# Designing a nanobody against a bacterial COQ10 START domain protein

The target is a bacterial coenzyme Q-binding protein COQ10 START domain-containing protein.

Target sequence: MKTENRITIEERKDKVFSFVSDFESWPKFIPTYKEVKIIERDGNKMTIERKGEVKGKEVFWKSETELIPPNLIKSKQVVGPIPNMEIEWHFVEKEGKTEILLVHKFRHKIPIIGDLIAKIIIKKMAQETLEAIKKECEKKE

Starting nanobody, numbered sequentially along its chain: QVQLQESGGGLVQAGGSLRLSCAASGSISDIDIVGWYRQAPGKQREFVAISNRHRELYAGSVKGRFTISRDNAKNTVYLQMNSLEPEDTAVYYCNVYRRRKDYWGQGTQVTVSA

The two are predicted to dock like this:
């Protein structure tokens, strides 16, 4: 199963990358994220614990993330509701603006909720996250 | 308005080290993003290192060899460059990003001889 989400942000790529990769700040402006904690770090590789809210329920997950500035963020969920889900953030600059392509890849036969429902939830959460980031990046004050 | 002045460039043999400094006209403690970029002959300016509120980000080609830091008391940004290679030869530019606006220094030449 694969989902893709896109957004265009009125800012150059290396700055957008810096805003997105500031994961600890996400709870301040993305309502679904309640807590983000970097528990291990080796240069551009890190292990991140997240606590969020999905459909009124608290959800916890842990991911291994690699930053490849300013073009790519790769993550894999190692603990959580969708184990081994792969996430990729692709950043492309065009005419001073940044397009983000956010890709989620996960196995078939997701336990409990099924693949189709999982796809819908992931796609919705990804879009909400991208819209919050756009709003924050384009905020003047 | 932020004015930036780089220093510390020069000629060094491969394997050597240099420390670049960037003095800012005014406080940098409330600036969201500071960074270093470089431009080699015949190439476009490329990202080297950024420091935001929580971490430092490095281009893959310099990871493990370069370290960005800042001294807010001195309003200065640093780039420590270790294990230098001829491919690091470039003009290095300091960058400050404040309120969606970039401020650039004039650049300092770094030349790494084989």

Every structure and outcome here is a computed prediction, not a laboratory measurement.

## 1. R55K and R100D

Is binding lower or higher after R55K and R100D?

Prediction: Much lower. The binder's Arg55, in CDR2, forms a salt bridge with the target's Glu24 and a hydrogen bond to its Ser21 backbone. Arg100, in CDR3, pairs with the target's Glu11, which an aspartate could repel. The variant has no reliable placement, and we cannot apportion the blame.

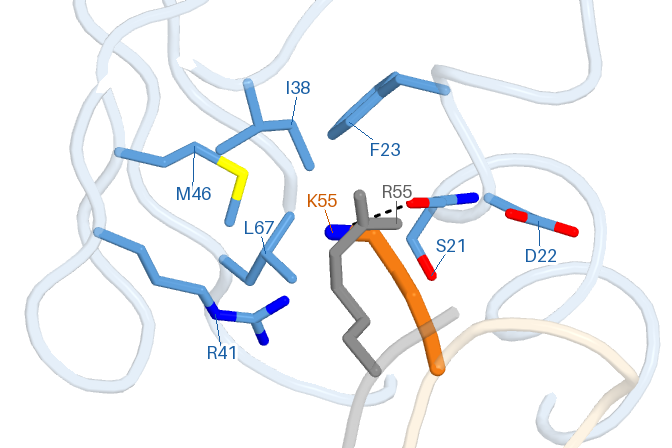
R55K near the target's Ser21, Asp22 and Arg41, with the old side chain gray, the new one orange and target residues blue. In every panel, a dashed line is a polar contact in that particular model; the discussion ignores those that don't recur across predictions.

## 2. R53L

Should we expect R53L to boost binding?

Prediction: Yes, a large boost is likely. In CDR2, Arg53 has no lasting contact, and leucine only grazes the target's Asp22, Ser25 and Lys28. Removing a positive charge near Lys28 may help. Elsewhere, the binder's Ile33 shifts from the target's Lys15 to Phe19, Tyr37 gains a hydrogen bond to Lys15, and Asn52 settles against Asp22. This becomes the running best.

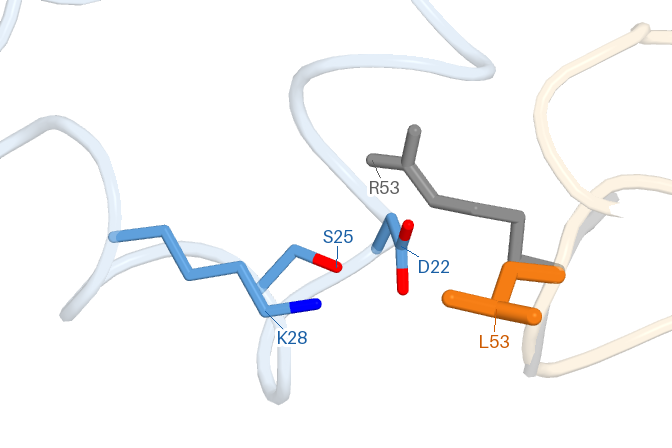
R53L beside the target's Asp22, Ser25 and Lys28.

## 3. R55E

For binding, do we keep or toss R55E?

Prediction: Toss; binding worsens sharply. No dependable complex emerges. Glutamate might suit the target's nearby Arg41, but it replaces the partner of the target's Glu24 with a like charge. That salt bridge seems to matter more.

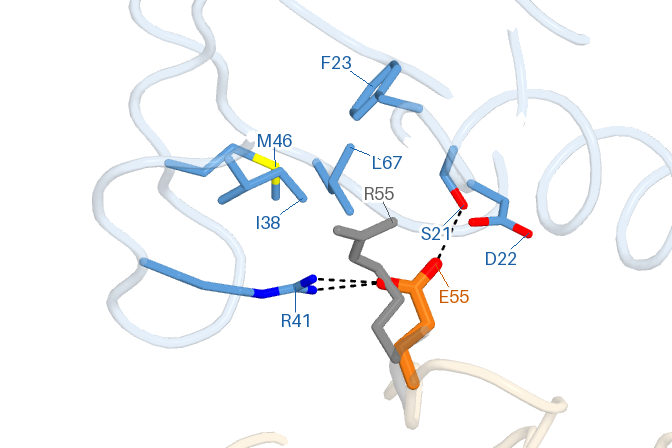
R55E near the target's Ser21, Asp22 and Arg41.

## 4. I33P

Is I33P a good idea or a bad idea for binding?

Prediction: A bad idea; binding drops steeply. In CDR1, Ile33 rests on the target's Phe19, while proline merely brushes Lys15. The binder's Tyr97 also leaves Phe19, and the new Tyr37 and Asn52 contacts vanish. Proline's compact ring probably cannot reach this hydrophobic spot.

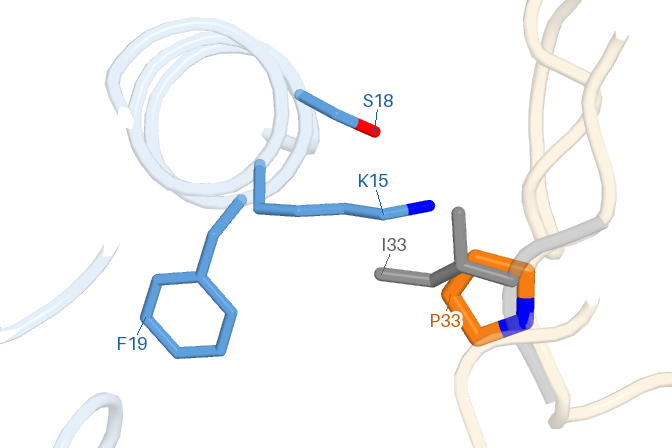
I33P beside the target's Lys15, Ser18 and Phe19.

## 5. I33Q and R100K

Do I33Q and R100K impair binding?

Prediction: Yes, severely. The binder's position becomes uncertain. Glutamine puts a polar group where Ile33 meets the target's Phe19, and lysine replaces the arginine that holds its Glu11 and Glu10 backbone. Either could be responsible.

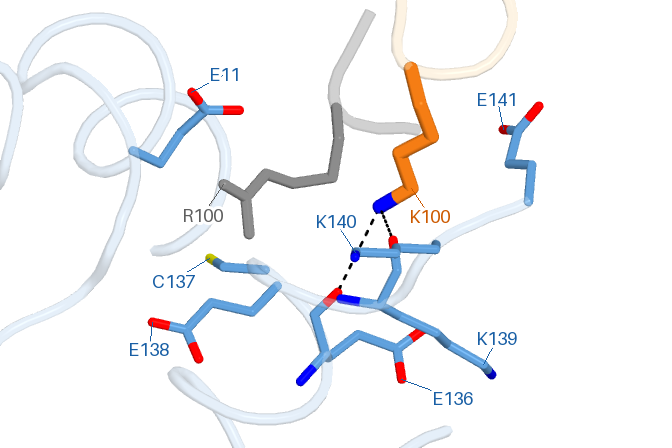
R100K near the target's Glu11, Glu138 and Lys140.

## 6. R100K

Is binding lower or higher after R100K alone?

Prediction: Much lower. Lysine gives up Arg100's bonds to the target's Glu10 and Glu11 and its packing against Glu138 and Lys140, finding only the Cys137 backbone. The binder's Ile33 and Asn52 lose contacts too. Charge is apparently insufficient without arginine's reach and broad hydrogen-bonding tip.

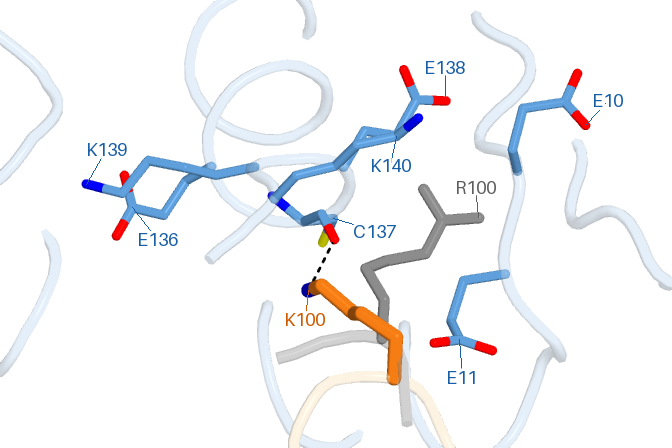
R100K near the target's Glu10, Glu11 and Cys137.

## 7. N95G and R99G

Should we expect N95G and R99G to boost binding?

Prediction: No, expect a steep decline. In CDR3, Asn95 hydrogen-bonds to the target's Lys15, while Arg99 pairs with Glu136 and lies along Lys139 to Glu141. Glycines remove both side chains and may loosen the loop. No convincing arrangement remains.

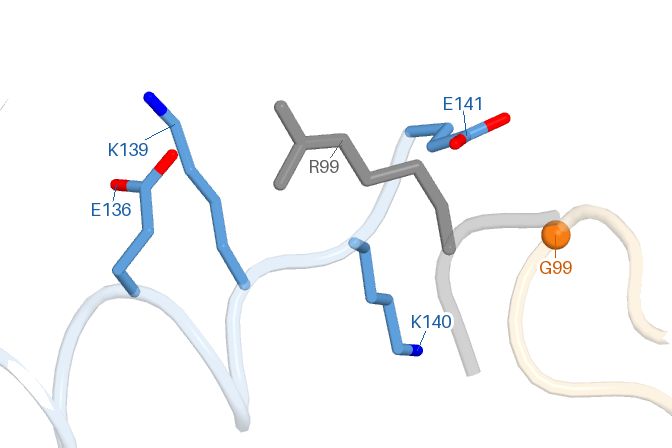
R99G near the target's Glu136, Lys139, Lys140 and Glu141.

## 8. I33L and R55S

Do we keep or toss I33L with R55S?

Prediction: Toss; binding is far weaker. Leu33 keeps the target's Phe19 and adds Lys15 and Ser18. Ser55, however, loses the bonds to Glu24 and Ser21 and only skims Arg41. That loss is the likelier cause, though neither mutation is tested alone.

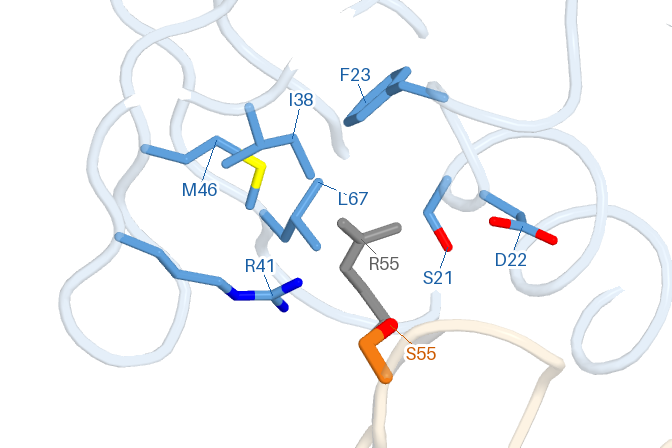
R55S near the target's Ser21, Asp22 and Arg41.

## 9. I33M and L57I

Are I33M and L57I a good idea or a bad idea?

Prediction: A good idea; affinity rises. Flexible Met33 extends its packing from the target's Phe19 to Lys15 and Ser18. In CDR2, Ile57 retains leucine's contacts with Phe17, Ser18 and Pro69, while the framework's Phe47 gains the target's Asp14. Methionine's wider coverage may help, but the credit belongs to the pair, which joins the running best.

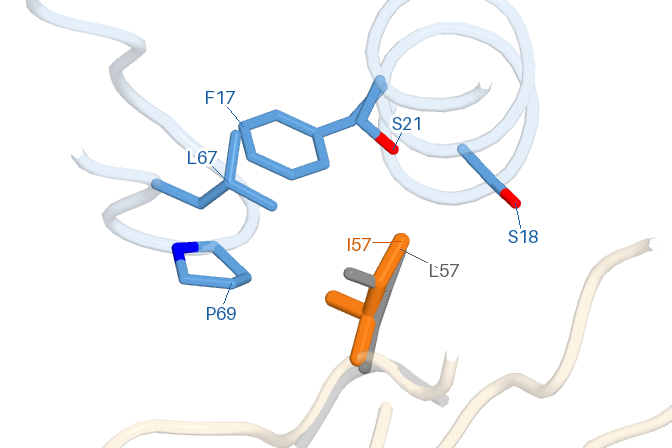
L57I beside the target's Phe17, Ser18 and Pro69.

## 10. M33F and R100N

Do M33F and R100N impair binding?

Prediction: Yes, badly. The complex cannot be placed with confidence. A rigid phenyl ring may fit poorly where Met33 meets the target's helix, and short, neutral asparagine may miss the Glu10 backbone that Arg100 reaches.

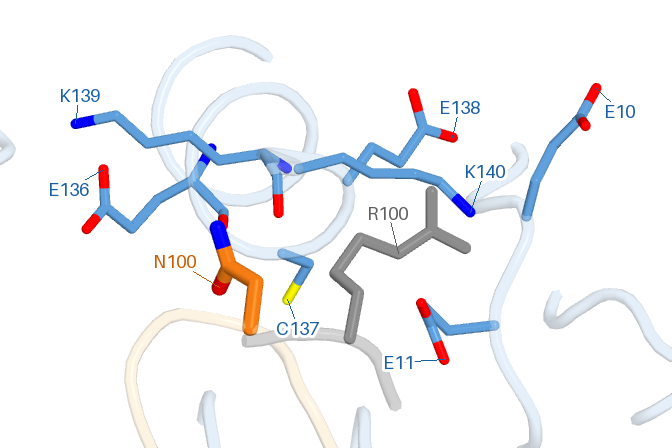
R100N near the target's Glu10, Glu11 and Glu138.

## 11. R100H

Is binding lower or higher after R100H?

Prediction: Much lower. Histidine keeps the target's Lys139 but loses Glu10 and Glu138. The binder's Tyr97 lets go of Glu11, and Asn95 switches from Lys15 to Arg12. Arginine's length seems to help hold CDR3 in place.

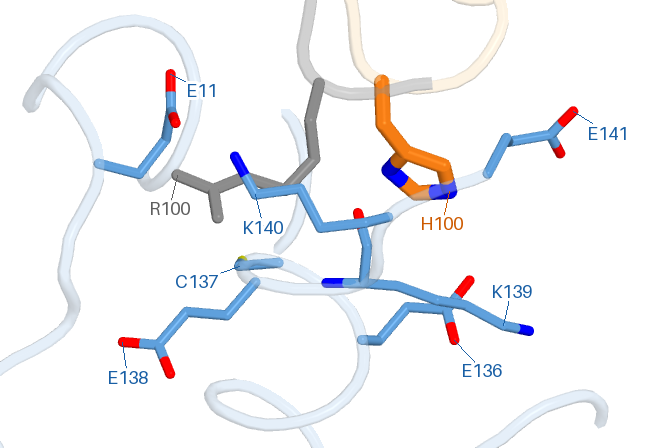
R100H near the target's Glu11, Glu138 and Lys139.

## 12. N52S

Should we expect N52S to boost binding?

Prediction: Yes, a boost is likely. In CDR2, serine trades asparagine's hydrogen bonds to the target's Ser18 for one to Asp22. The backbones of the binder's Leu53 and His54 now also bond to Asp22, and Arg100 regains its salt bridge with Glu11. The smaller side chain probably lets the loop close around the aspartate. The running best now carries Ser52.

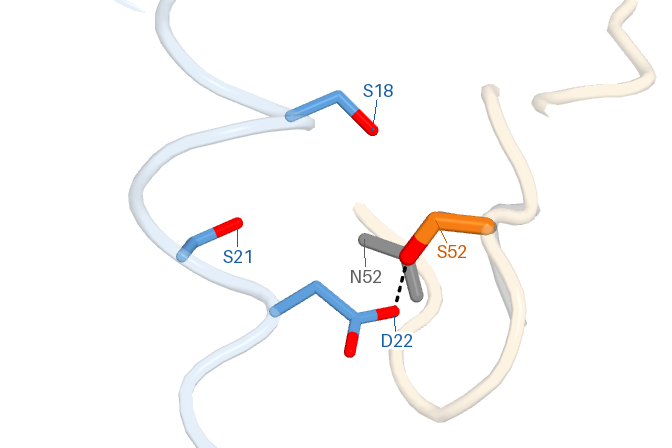
N52S beside the target's Ser18, Ser21 and Asp22.

## 13. H54K

Do we keep or toss H54K?

Prediction: Toss; binding worsens greatly. In CDR2, His54 hydrogen-bonds to the target's Asp22 and Ser25 and packs against both and Glu24. Lysine's charge looks suitable for this acidic patch, yet no trustworthy fit appears. The ring's shape and bonding geometry probably count for more.

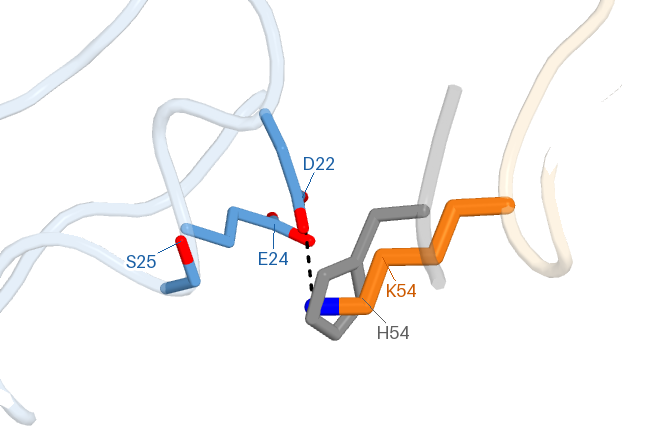
H54K beside the target's Asp22, Glu24 and Ser25.

## 14. M33I and I57L

Is going back, with M33I and I57L, a good idea or a bad idea?

Prediction: A bad idea; binding drops sharply. Leu57 keeps the same partners, but Ile33 loses the target's Phe19 and scarcely reaches Lys15 and Ser18. The binder's Ser52 and Leu53 also release Asp22. This hints at methionine's value without isolating it.

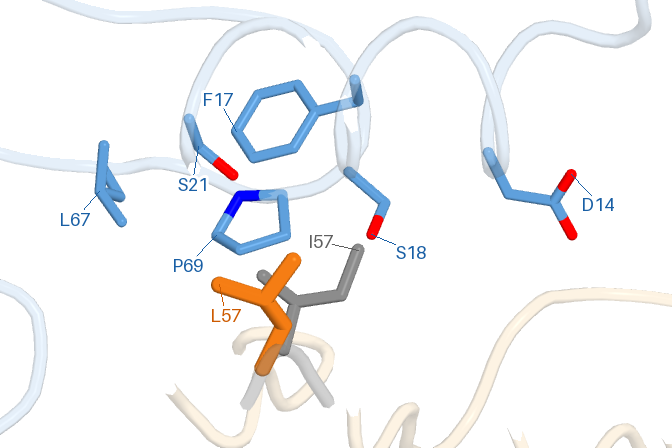
I57L beside the target's Phe17, Ser18 and Pro69.

## 15. L53A and R100K

Do L53A and R100K impair binding?

Prediction: Yes, heavily. The variant finds no credible position. Leu53 bonds to the target's Asp22 through its backbone, which alanine could also do. R100K, already costly alone in an earlier design, is the stronger suspect.

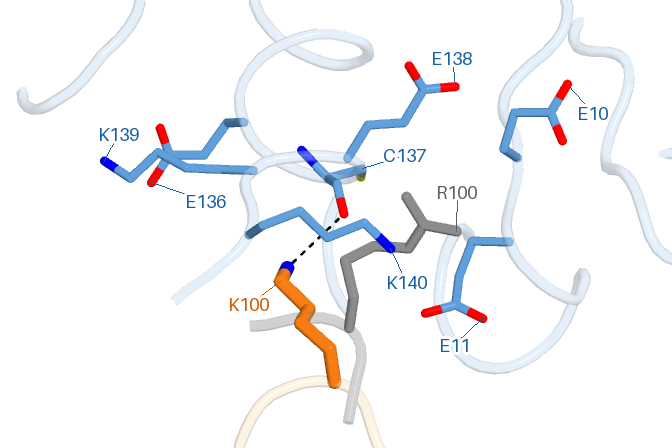
R100K near the target's Glu10, Glu11 and Glu138.

## 16. R55K and R99D

Is binding lower or higher after R55K and R99D?

Prediction: Much lower. Again the placement is unreliable. Arg55 now also lies against the target's Met46 and Leu67, which shorter lysine may not manage, and Asp99 could repel the target's Glu136. Their effects cannot be separated.

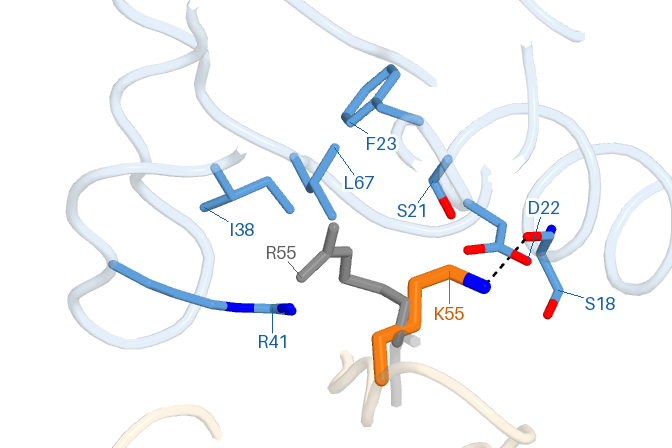
R55K near the target's Ser21, Arg41 and Leu67.

## 17. S52H and H54A

Should we expect S52H and H54A to boost binding?

Prediction: No, expect a large decline. No clear binding mode survives. Histidine may crowd the space where Ser52 meets the target's Asp22, while alanine removes His54's side-chain bonds to Asp22 and Ser25.

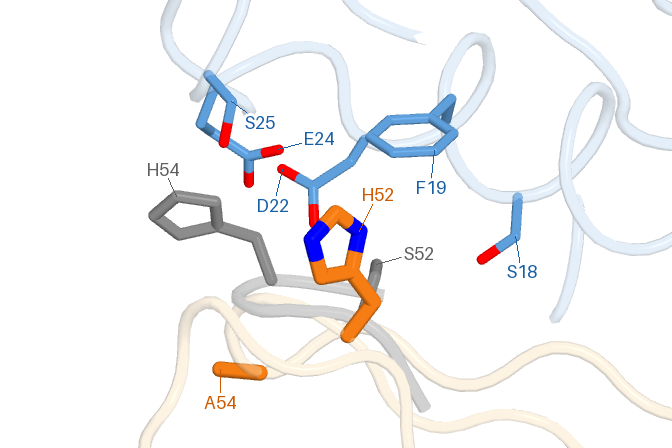
S52H and H54A, laid onto the earlier design's pose, near the target's Asp22, Glu24 and Ser25.

## What does this target want?

The overall best is variant 12, carrying I33M, N52S, R53L and L57I. It is predicted to bind far better than the start, with a confidently modelled interface.

Final sequence: QVQLQESGGGLVQAGGSLRLSCAASGSISDIDMVGWYRQAPGKQREFVAISSLHREIYAGSVKGRFTISRDNAKNTVYLQMNSLEPEDTAVYYCNVYRRRKDYWGQGTQVTVSA

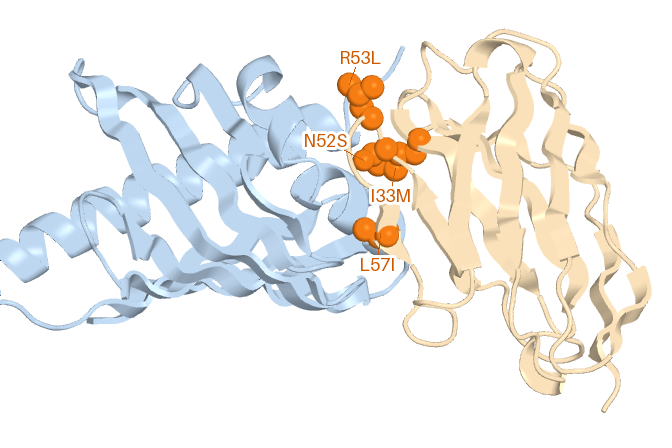
The final complex, with the target pale blue, the binder pale orange and the changed side chains as orange spheres.

The predictions favor hydrophobic side chains along the target's helix: the binder's Met33 and Tyr97 against Lys15 and Phe19, and Ile57 against Phe17 and Ser18. Polar groups on the binder's Tyr37 and Asn95 supply hydrogen bonds to Lys15.

Around the target's Asp22, they favor a small hydroxyl at binder position 52, leucine over arginine at 53, and histidine at 54. Arginines at 55, 99 and 100 meet the target's Glu24, Glu136 and Glu11, respectively, although Arg99 is never changed alone.

They argue against proline at 33, lysine at 54, charge reversal at 55, and any tested replacement for Arg100, even one that keeps its charge.